The target was translation initiation factor IF-3.

Target sequence: MVFYYGSGINPLFLCDYIRRCLIAKSKQKHIINEMITVDEVRLIDENGEQLGIVSTDKALDMAYEKDLDLVLLSNDPKNAVAKMMNYGKFIYEQSKREREARKNQQITSLKEVQIKLTTEEHDTNVKAKNALRFLENGDRVRVVIRFRGREMAFQNQGYEVMHDFLDRLGDAAKLDRAPSMEGRHMVMYLSANKEKE

Starting minibinder: PSEEEKKKEKIQEELRKAQEALIKALEKLIEIAEEHEDDDVKGAAVIWGLVEFFRPAKKFLSYPELTDEDRVKKLKESLEILEKFIEYIKQ

The two are predicted to dock like this:
Amino acid sequence: MVFYYGSGINPLFLCDYIRRCLIAKSKQKHIINEMITVDEVRLIDENGEQLGIVSTDKALDMAYEKDLDLVLLSNDPKNAVAKMMNYGKFIYEQSKREREARKNQQITSLKEVQIKLTTEEHDTNVKAKNALRFLENGDRVRVVIRFRGREMAFQNQGYEVMHDFLDRLGDAAKLDRAPSMEGRHMVMYLSANKEKE
Amino acid sequence: PSEEEKKKEKIQEELRKAQEALIKALEKLIEIAEEHEDDDVKGAAVIWGLVEFFRPAKKFLSYPELTDEDRVKKLKESLEILEKFIEYIKQ
């Protein structure tokens, strides 16, 4: 929606309206500035020093004078708390830290999925969905076939089962290590296909 | 036309151009936020740019008398802020 200057609608109102729309879409976590509806707040300055209870209008003026935002930290009507800060910078830096934390956590996990030489199609599909879920979370996946007793004679079938399993994962999986025997187990390692993201 | 009349017409054209450029920059920020809806970092950068844009605009509103020259100056400053944030989030 576009408002024109000079008809009781000005560019600043348009910008405030667009800002509100973008904040809603970006999942803004705080009520700030003119969106604060309580009459009085306990004000904390940008350095963490408490300035006592002041009217919201006075708190807004104080934040305005310092080129800061007024951010509501507690919405309790009996104990509303607000802090002056650069809200845009705060949210940006917080988002970066949260992204780095998620990335590091996902990179370090290794999940195991066991399949059988004679696994039925339904069971294979369930195992594939689990592997996809792990890969979507950023985990590496170790796919294992365990050979018991005389099953060691059927290694060629194991490779066929592994290739079929990999095909079910499609483009979501990258093969880190091809199927190979490790003792009595056939294993392969998968990771998320990062080129597609 | 007098020199004063030519000056007024030039200032009005600059005001129109500045307002139009500002609207386009804001629409670009909205487009980037919509294209990267699942990118929290780019979304936060858009919020930061909008917050930094509104501060000079609020100071502009607190003055009861504004010349068109003042309005052009403030809109150009706001446009520069928005353009810097648009370029930053494209990285």
């Amino acid at each position: 929606m576009v408002f024109y200057y000079g008809s009781g609608i000005n560019p600043l109102f348009l910008c405030d309206y667009i800002r509100r729309c973008l904040i809603a879409k970006s999942k803004q976590k705080h009520i700030i500035n003119e969106m604060i509806t309580v009459d009085e707040v306990r004000l904390i300055d940008e350095n963490g020093e408490q300035l006592g209870i002041v009217s919201t209008d006075k708190a807004l003026d104080m934040a305005y004078e310092k080129d800061l935002d007024l951010v509501l930290l507690s919405n309790d009507p009996k104990n509303a708390v607000a802090k002056m800060m650069n809200y845009g910078k705060f949210i940006y830096e917080q988002s970066k830290r949260e992204r780095e934390a998620r990335k590091n956590q996902q990179i370090t996990s290794l999940k195991e999925v066991q399949i059988k030489l004679t696994t039925e199609e339904h069971d294979t599909n369930v195992k594939a969905k689990n592997a996809l879920r792990f890969l979507e979370n950023g985990d590496r996946v170790r796919v294992v076939i365990r050979f018991r007793g005389r099953e060691m004679a059927f290694q060629n079938q194991g490779y066929e089962v592994m290739h079929d399993f990999l095909d079910r994962l499609g483009d979501a999986a990258k093969l880190d290590r091809a199927p190979s025997m490790e003792g009595r187990h056939m294993v392969m390692y998968l990771s998320a296909n990062k080129e597609k993201e | 036309p007098s020199e004063e009349e030519k000056k007024k017409e030039k200032i009005q054209e600059e005001l129109r151009k500045a307002q139009e450029a500002l609207i386009k920059a804001l629409e670009k920020l909205i487009e980037i936020a919509e294209e990267h809806e699942d990118d929290d970092v780019k979304g936060a950068a858009v919020i930061w740019g909008l917050v930094e844009f509104f501060r000079p605009a609020k100071k502009f509103l607190s003055y009861p008398e504004l010349t068109d020259e003042d309005r052009v100056k403030k809109l150009k400053e706001s446009l520069e802020i928005l353009e810097k944030f648009i370029e930053y989030i494209k990285q």

All structures and outcomes came from comparing computationally predicted complexes, and none was measured.

## Round 1: Y88->F

Y88->F changed helix 3 of the starting binder, whose pose was too uncertain to assign contacts. According to the prediction, the substitution made the binder far better at holding the target. F88 rested against target Y92, suggesting that this spot suited a ring without a hydroxyl. The variant became the parent, the best design so far and the base for further substitutions.

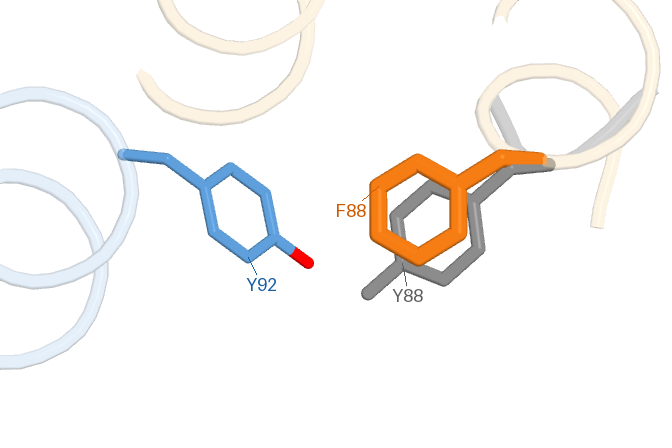
Y88->F beside target Y92, with the old side chain gray, the new one orange and target residues blue. Each close-up shows one of several predicted models, with close polar atoms joined by dashes; the text goes by what most predictions agree on, which may be fewer bonds.

## Round 2: V41->S and W48->Q

In helix 2, V41->S replaced a contact with target Y92, S95, K96 and R99, and W48->Q one with target G88, K89 and Y92. Carrying both, the binder formed a far weaker predicted interaction than the parent. No reliable pose emerged, perhaps because smaller, polar side chains left target Y92 uncovered.

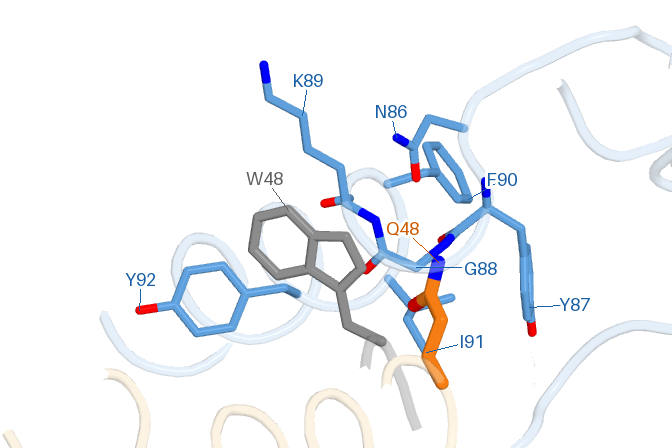
W48->Q overlaid on the parent's pose, with target N86 through Y92.

## Round 3: A45->M

A45->M lengthened a helix 2 residue lying against target Y92. Once it was introduced, the modelled binding became neither appreciably tighter nor weaker. M45 met the same tyrosine, so the flexible chain apparently fitted without adding anything. The parent kept A45.

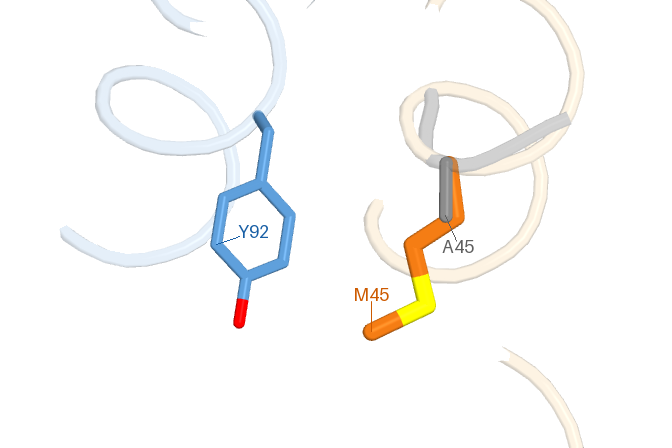
A45->M beside target Y92.

## Round 4: W48->Y and F88->Y

W48->Y shrank the ring covering target G88, K89 and Y92, while F88->Y restored the hydroxyl beside target Y92. The pair was predicted to make the binder far worse at holding the target. The pose became uncertain. Undoing round 1 could alone explain this, so tyrosine at 48 could not be judged.

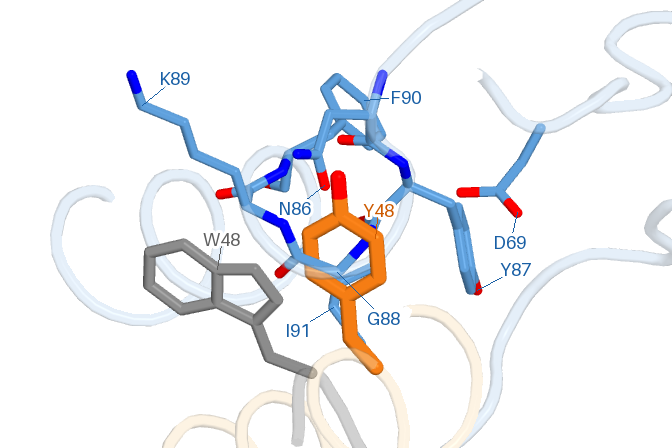
W48->Y overlaid on the parent's pose, near target G88, K89 and I91.

## Round 5: D40->E and A45->L

In helix 2, D40->E extended an acid that grazed target S95, R99 and R102, and A45->L enlarged a neighbor of target Y92. With both, the computed interaction was far weaker than the parent's, and no dependable pose remained. Since methionine had fitted at 45, leucine's branching or the longer acid seemed likelier causes than bulk at 45 alone.

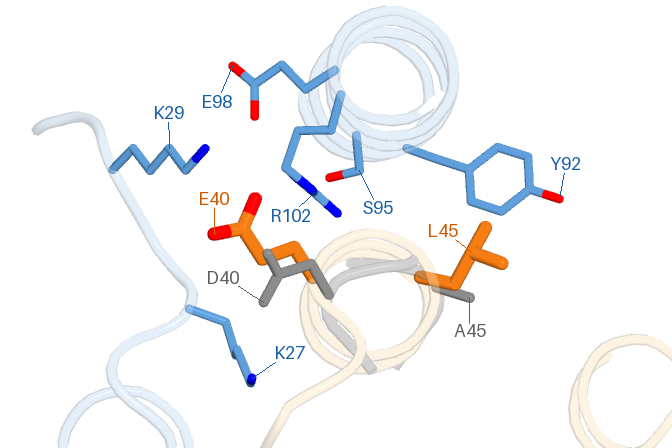
D40->E and A45->L overlaid on the parent's pose, near target K27, Y92, S95 and R102.

## Round 6: L22->F and L50->N

L22->F altered a helix 1 residue that brushed target I9, and L50->N a helix 2 residue seated against target L22. Together they produced a far weaker predicted binder, with no settled pose. Burying a polar amide against leucine was a plausible cost, though the larger F22 may have contributed.

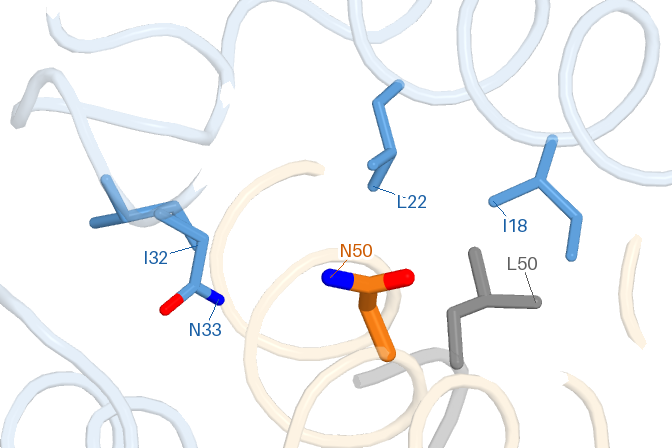
L50->N overlaid on the parent's pose, with target I18, L22, I32 and N33.

## Round 7: L26->V and K58->N

L26->V shortened a helix 1 residue lightly touching target L14 and Y17, while K58->N replaced a helix 2 lysine salt-bridged to target E34. In the prediction, they made the binder worse at holding the target. V26 grazed target C21, N58 met target C15, and binder I47 lost target I91. The missing charge pair or reduced packing could have been responsible.

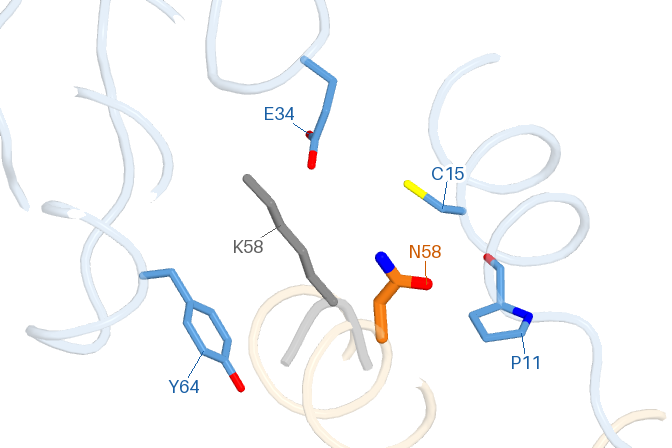
K58->N with target P11, C15, E34 and Y64.

## Round 8: V51->Y and F54->W

V51->Y and F54->W enlarged helix 2 residues that respectively skimmed target D69 and leaned on target C15. Carrying them, the binder roughly matched the parent's predicted interaction. Y51 contacted target L22, I32 and Y87 and hydrogen-bonded to target Q28, while W54 met target I18. Binder I47 gained target S26, and binder I23 lost target Y4. The added contacts brought no evident benefit, and neither substitution was kept.

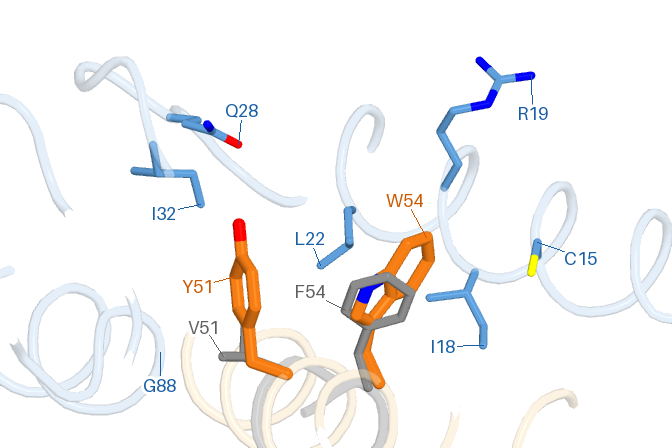
V51->Y and F54->W near target I18, L22, Q28 and I32, with the parent overlaid on the new pose.

## Round 9: D39->N

D39->N neutralized a loop residue that formed a salt bridge with target R99. Once it was introduced, the binder became far weaker in the model and could not be placed reliably. Asparagine is nearly the same shape as aspartate, so the charge was probably what mattered.

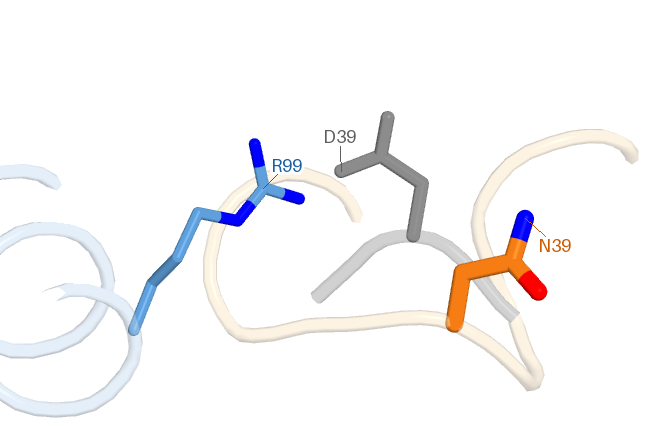
D39->N overlaid on the parent's pose, beside target R99.

## Round 10: E20->Q and F88->I

E20->Q changed a helix 1 residue at the edge of target Y4, and F88->I removed the ring against target Y92. According to the prediction, the binder held the target less well. Q20 kept its marginal contact, but I88 scarcely reached the tyrosine at target position 92, pointing to lost aromatic packing as the likelier cause.

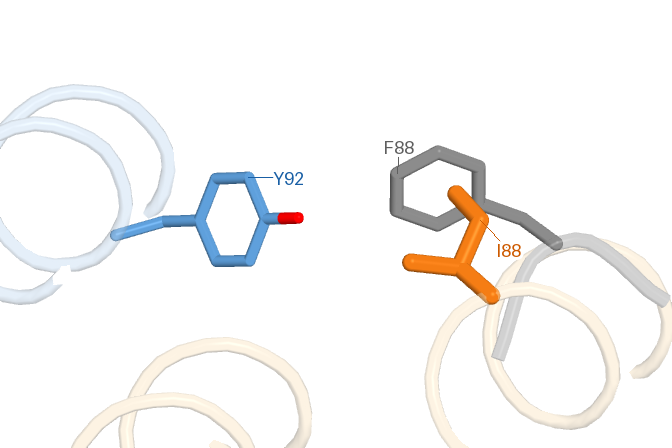
F88->I beside target Y92.

## Round 11: V41->E

V41->E put an acid where valine nestled among target Y92, S95, K96 and R99. The resulting predicted interaction was far weaker than the parent's, without a trustworthy pose. Despite the nearby positive charges, this site seemed to need a compact nonpolar group against the ring and the lysine and arginine stems.

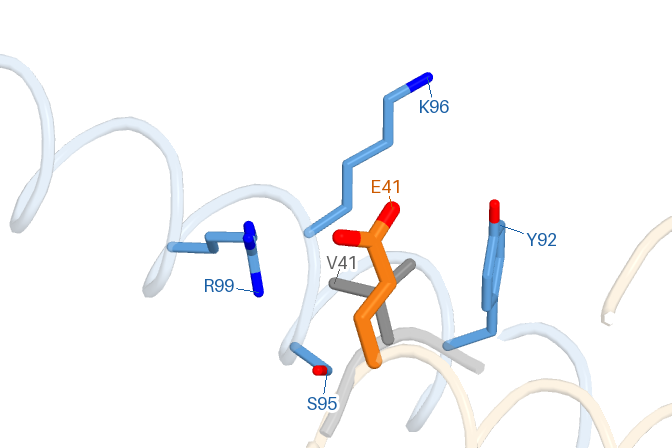
V41->E with target Y92, S95, K96 and R99.

## Round 12: V51->G and K59->R

In helix 2, V51->G removed a side chain skimming target D69, and K59->R replaced a lysine that touched target Y64 and paired with target D67. With these in place, the binder became far tighter in the prediction, and it was the new parent.

The pose shifted. G51 grazed target R19, while R59 kept the salt bridge and lay along target Y64, E65 and D67. Binder I23 and L26 reached target P11, although binder I23 left target Y4, binder E34 lost its bridge to target K25, and binder D40 approached the like-charged target E98. Arginine's broader head, the room left by glycine, or both may have allowed a better fit.

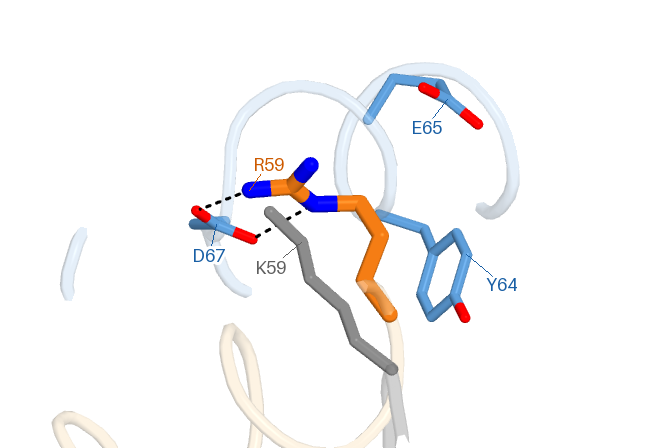
K59->R with target Y64, E65 and D67.

## Round 13: A44->L and F53->V

In helix 2, A44->L enlarged a residue against target I91 and Y92, and F53->V shrank one against target L12 and C15. They left the binder far worse at holding the target, as modelled. L44 kept its partners, but V53 retained only target C15. The pose moved, separating binder L26 from target P11 and binder D40 from target E98 and R99. Leucine may have wedged the surfaces apart, though the lost ring could also have mattered.

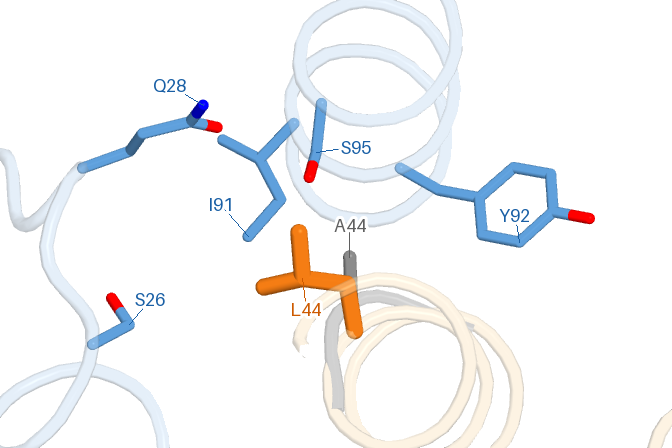
A44->L with target S26, Q28, I91, Y92 and S95.

## Round 14: F54->A and P56->R

Also in helix 2, F54->A removed a ring covering target L12, C15 and D16, and P56->R replaced a contact with target D67. Carrying both, the binder formed a weaker computed interaction than the parent. A54 hardly reached the ring's partners, and R56 found no stable one. Binder I47 gained target R19, but binder I23, R55 and R59 lost packing with target P11, L68 and Y64 respectively. Thinner packing probably explained the decline.

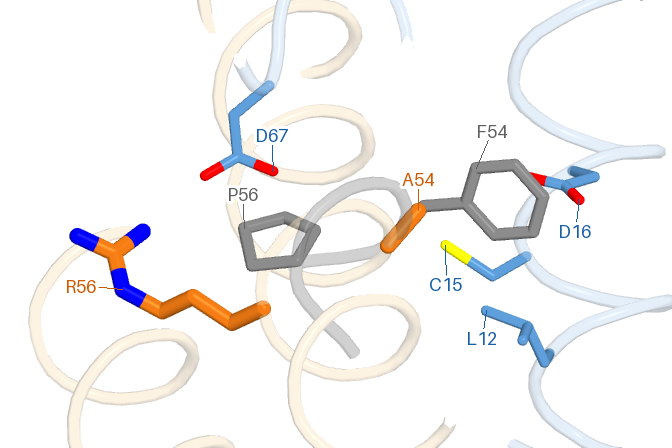
F54->A and P56->R with target L12, C15, D16 and D67.

## Round 15: I30->L and A57->F

I30->L reshaped a helix 1 contact with target I18, and A57->F enlarged a helix 2 residue just reaching target L12. Once both were introduced, the binder became tighter in the prediction and replaced the parent. L30 still met target I18, while F57 covered target F3 and L12. Binder K58 gained target L12 as binder F53 lost it, and binder R59 gained a hydrogen bond to target E65's backbone. The new ring was a plausible cause, but was never tested alone.

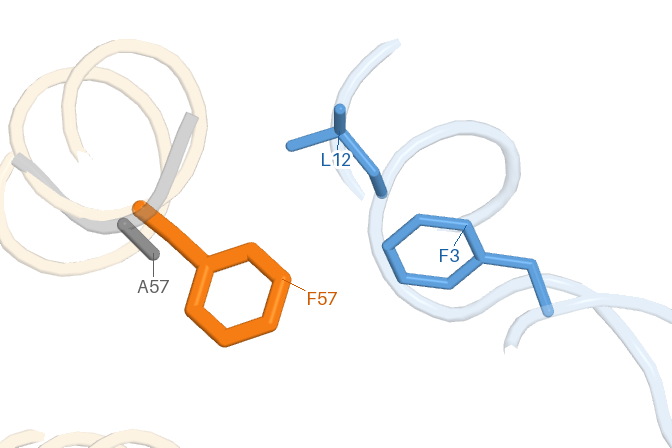
A57->F with target F3 and L12.

## Round 16: I47->F and F88->Y

I47->F enlarged a helix 2 residue set among target L22, I23 and I91, while F88->Y again altered the ring against target Y92. The prediction made this binder far worse at holding the target. F47 additionally reached target R19, Y87 and G88, but Y88 only brushed target Y92, and binder A33 lost target L22. The hydroxyl probably hurt, consistent with round 1, leaving the effect of F47 unresolved.

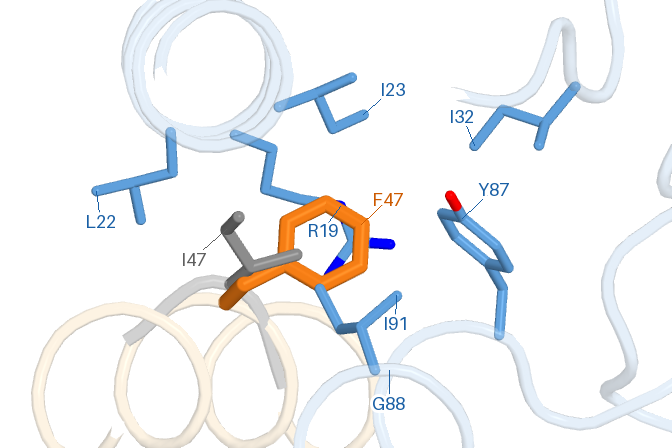
I47->F among target R19, L22, I23, Y87, G88 and I91.

## Round 17: R59->E

R59->E reversed the charge of a residue that salt-bridged target E65 and D67 and hydrogen-bonded to the backbone of target Y64 and E65. Carrying it, the binder formed a far weaker predicted interaction than the parent. E59 had no lasting contact, binder I23 lost target I9, and binder L26 lost target P11 and C15. Repulsion from the acidic patch likely loosened the wider interface.

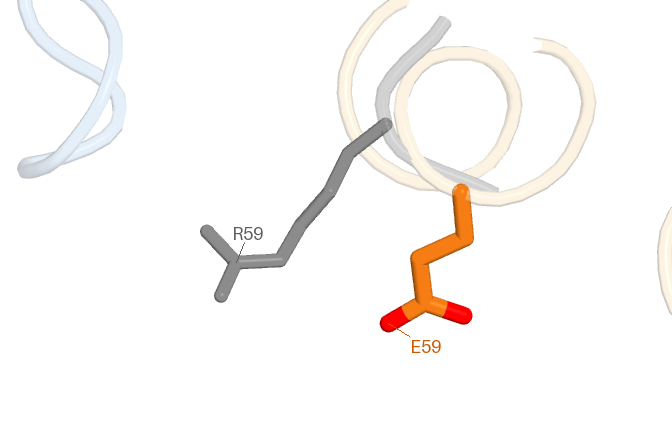
R59->E, with the parent overlaid on the new pose and no target residue near enough to draw.

## The best design and what the predictions favored

The round 15 variant was best overall, with a confidently modelled interface and far better predicted binding than the start. It carried I30->L, V51->G, A57->F, K59->R and Y88->F.

Its sequence: PSEEEKKKEKIQEELRKAQEALIKALEKLLEIAEEHEDDDVKGAAVIWGLGEFFRPFKRFLSYPELTDEDRVKKLKESLEILEKFIEFIKQ

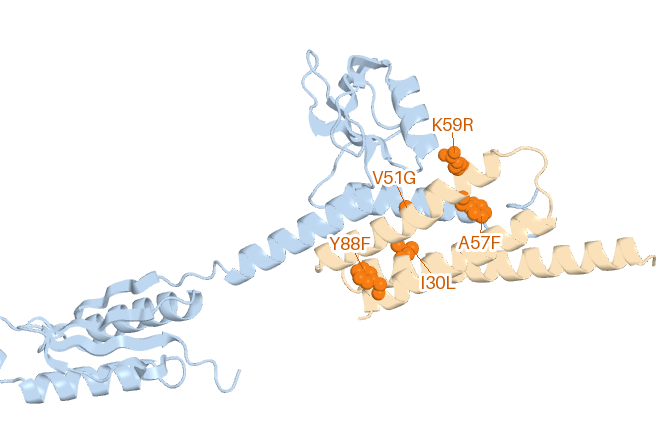
The whole complex, with the target pale blue, the binder pale orange and side chains changed from the start as orange spheres.

The predictions favored nonpolar cover around target Y92, supplied by binder V41, A44, A45, W48 and F88. Single substitutions supported valine at 41 and phenylalanine at 88, while 45 tolerated methionine. They also supported two charged anchors: an acid at binder 39 facing target R99, and a positive residue at binder 59, here arginine, facing target E65 and D67.

Paired substitutions gave less certain support for hydrophobic binder L26, L50, F53, F54 and F57 along the target surface from F3 to R19, for binder K58 opposite target E34, and for small residues at binder 44 and 51.

The clearest things to avoid in the binder were tyrosine at 88, an acid at 41 or 59, and loss of the charge at 39. Larger rings at 47 and 51 added contacts, but neither variant carrying them improved predicted binding.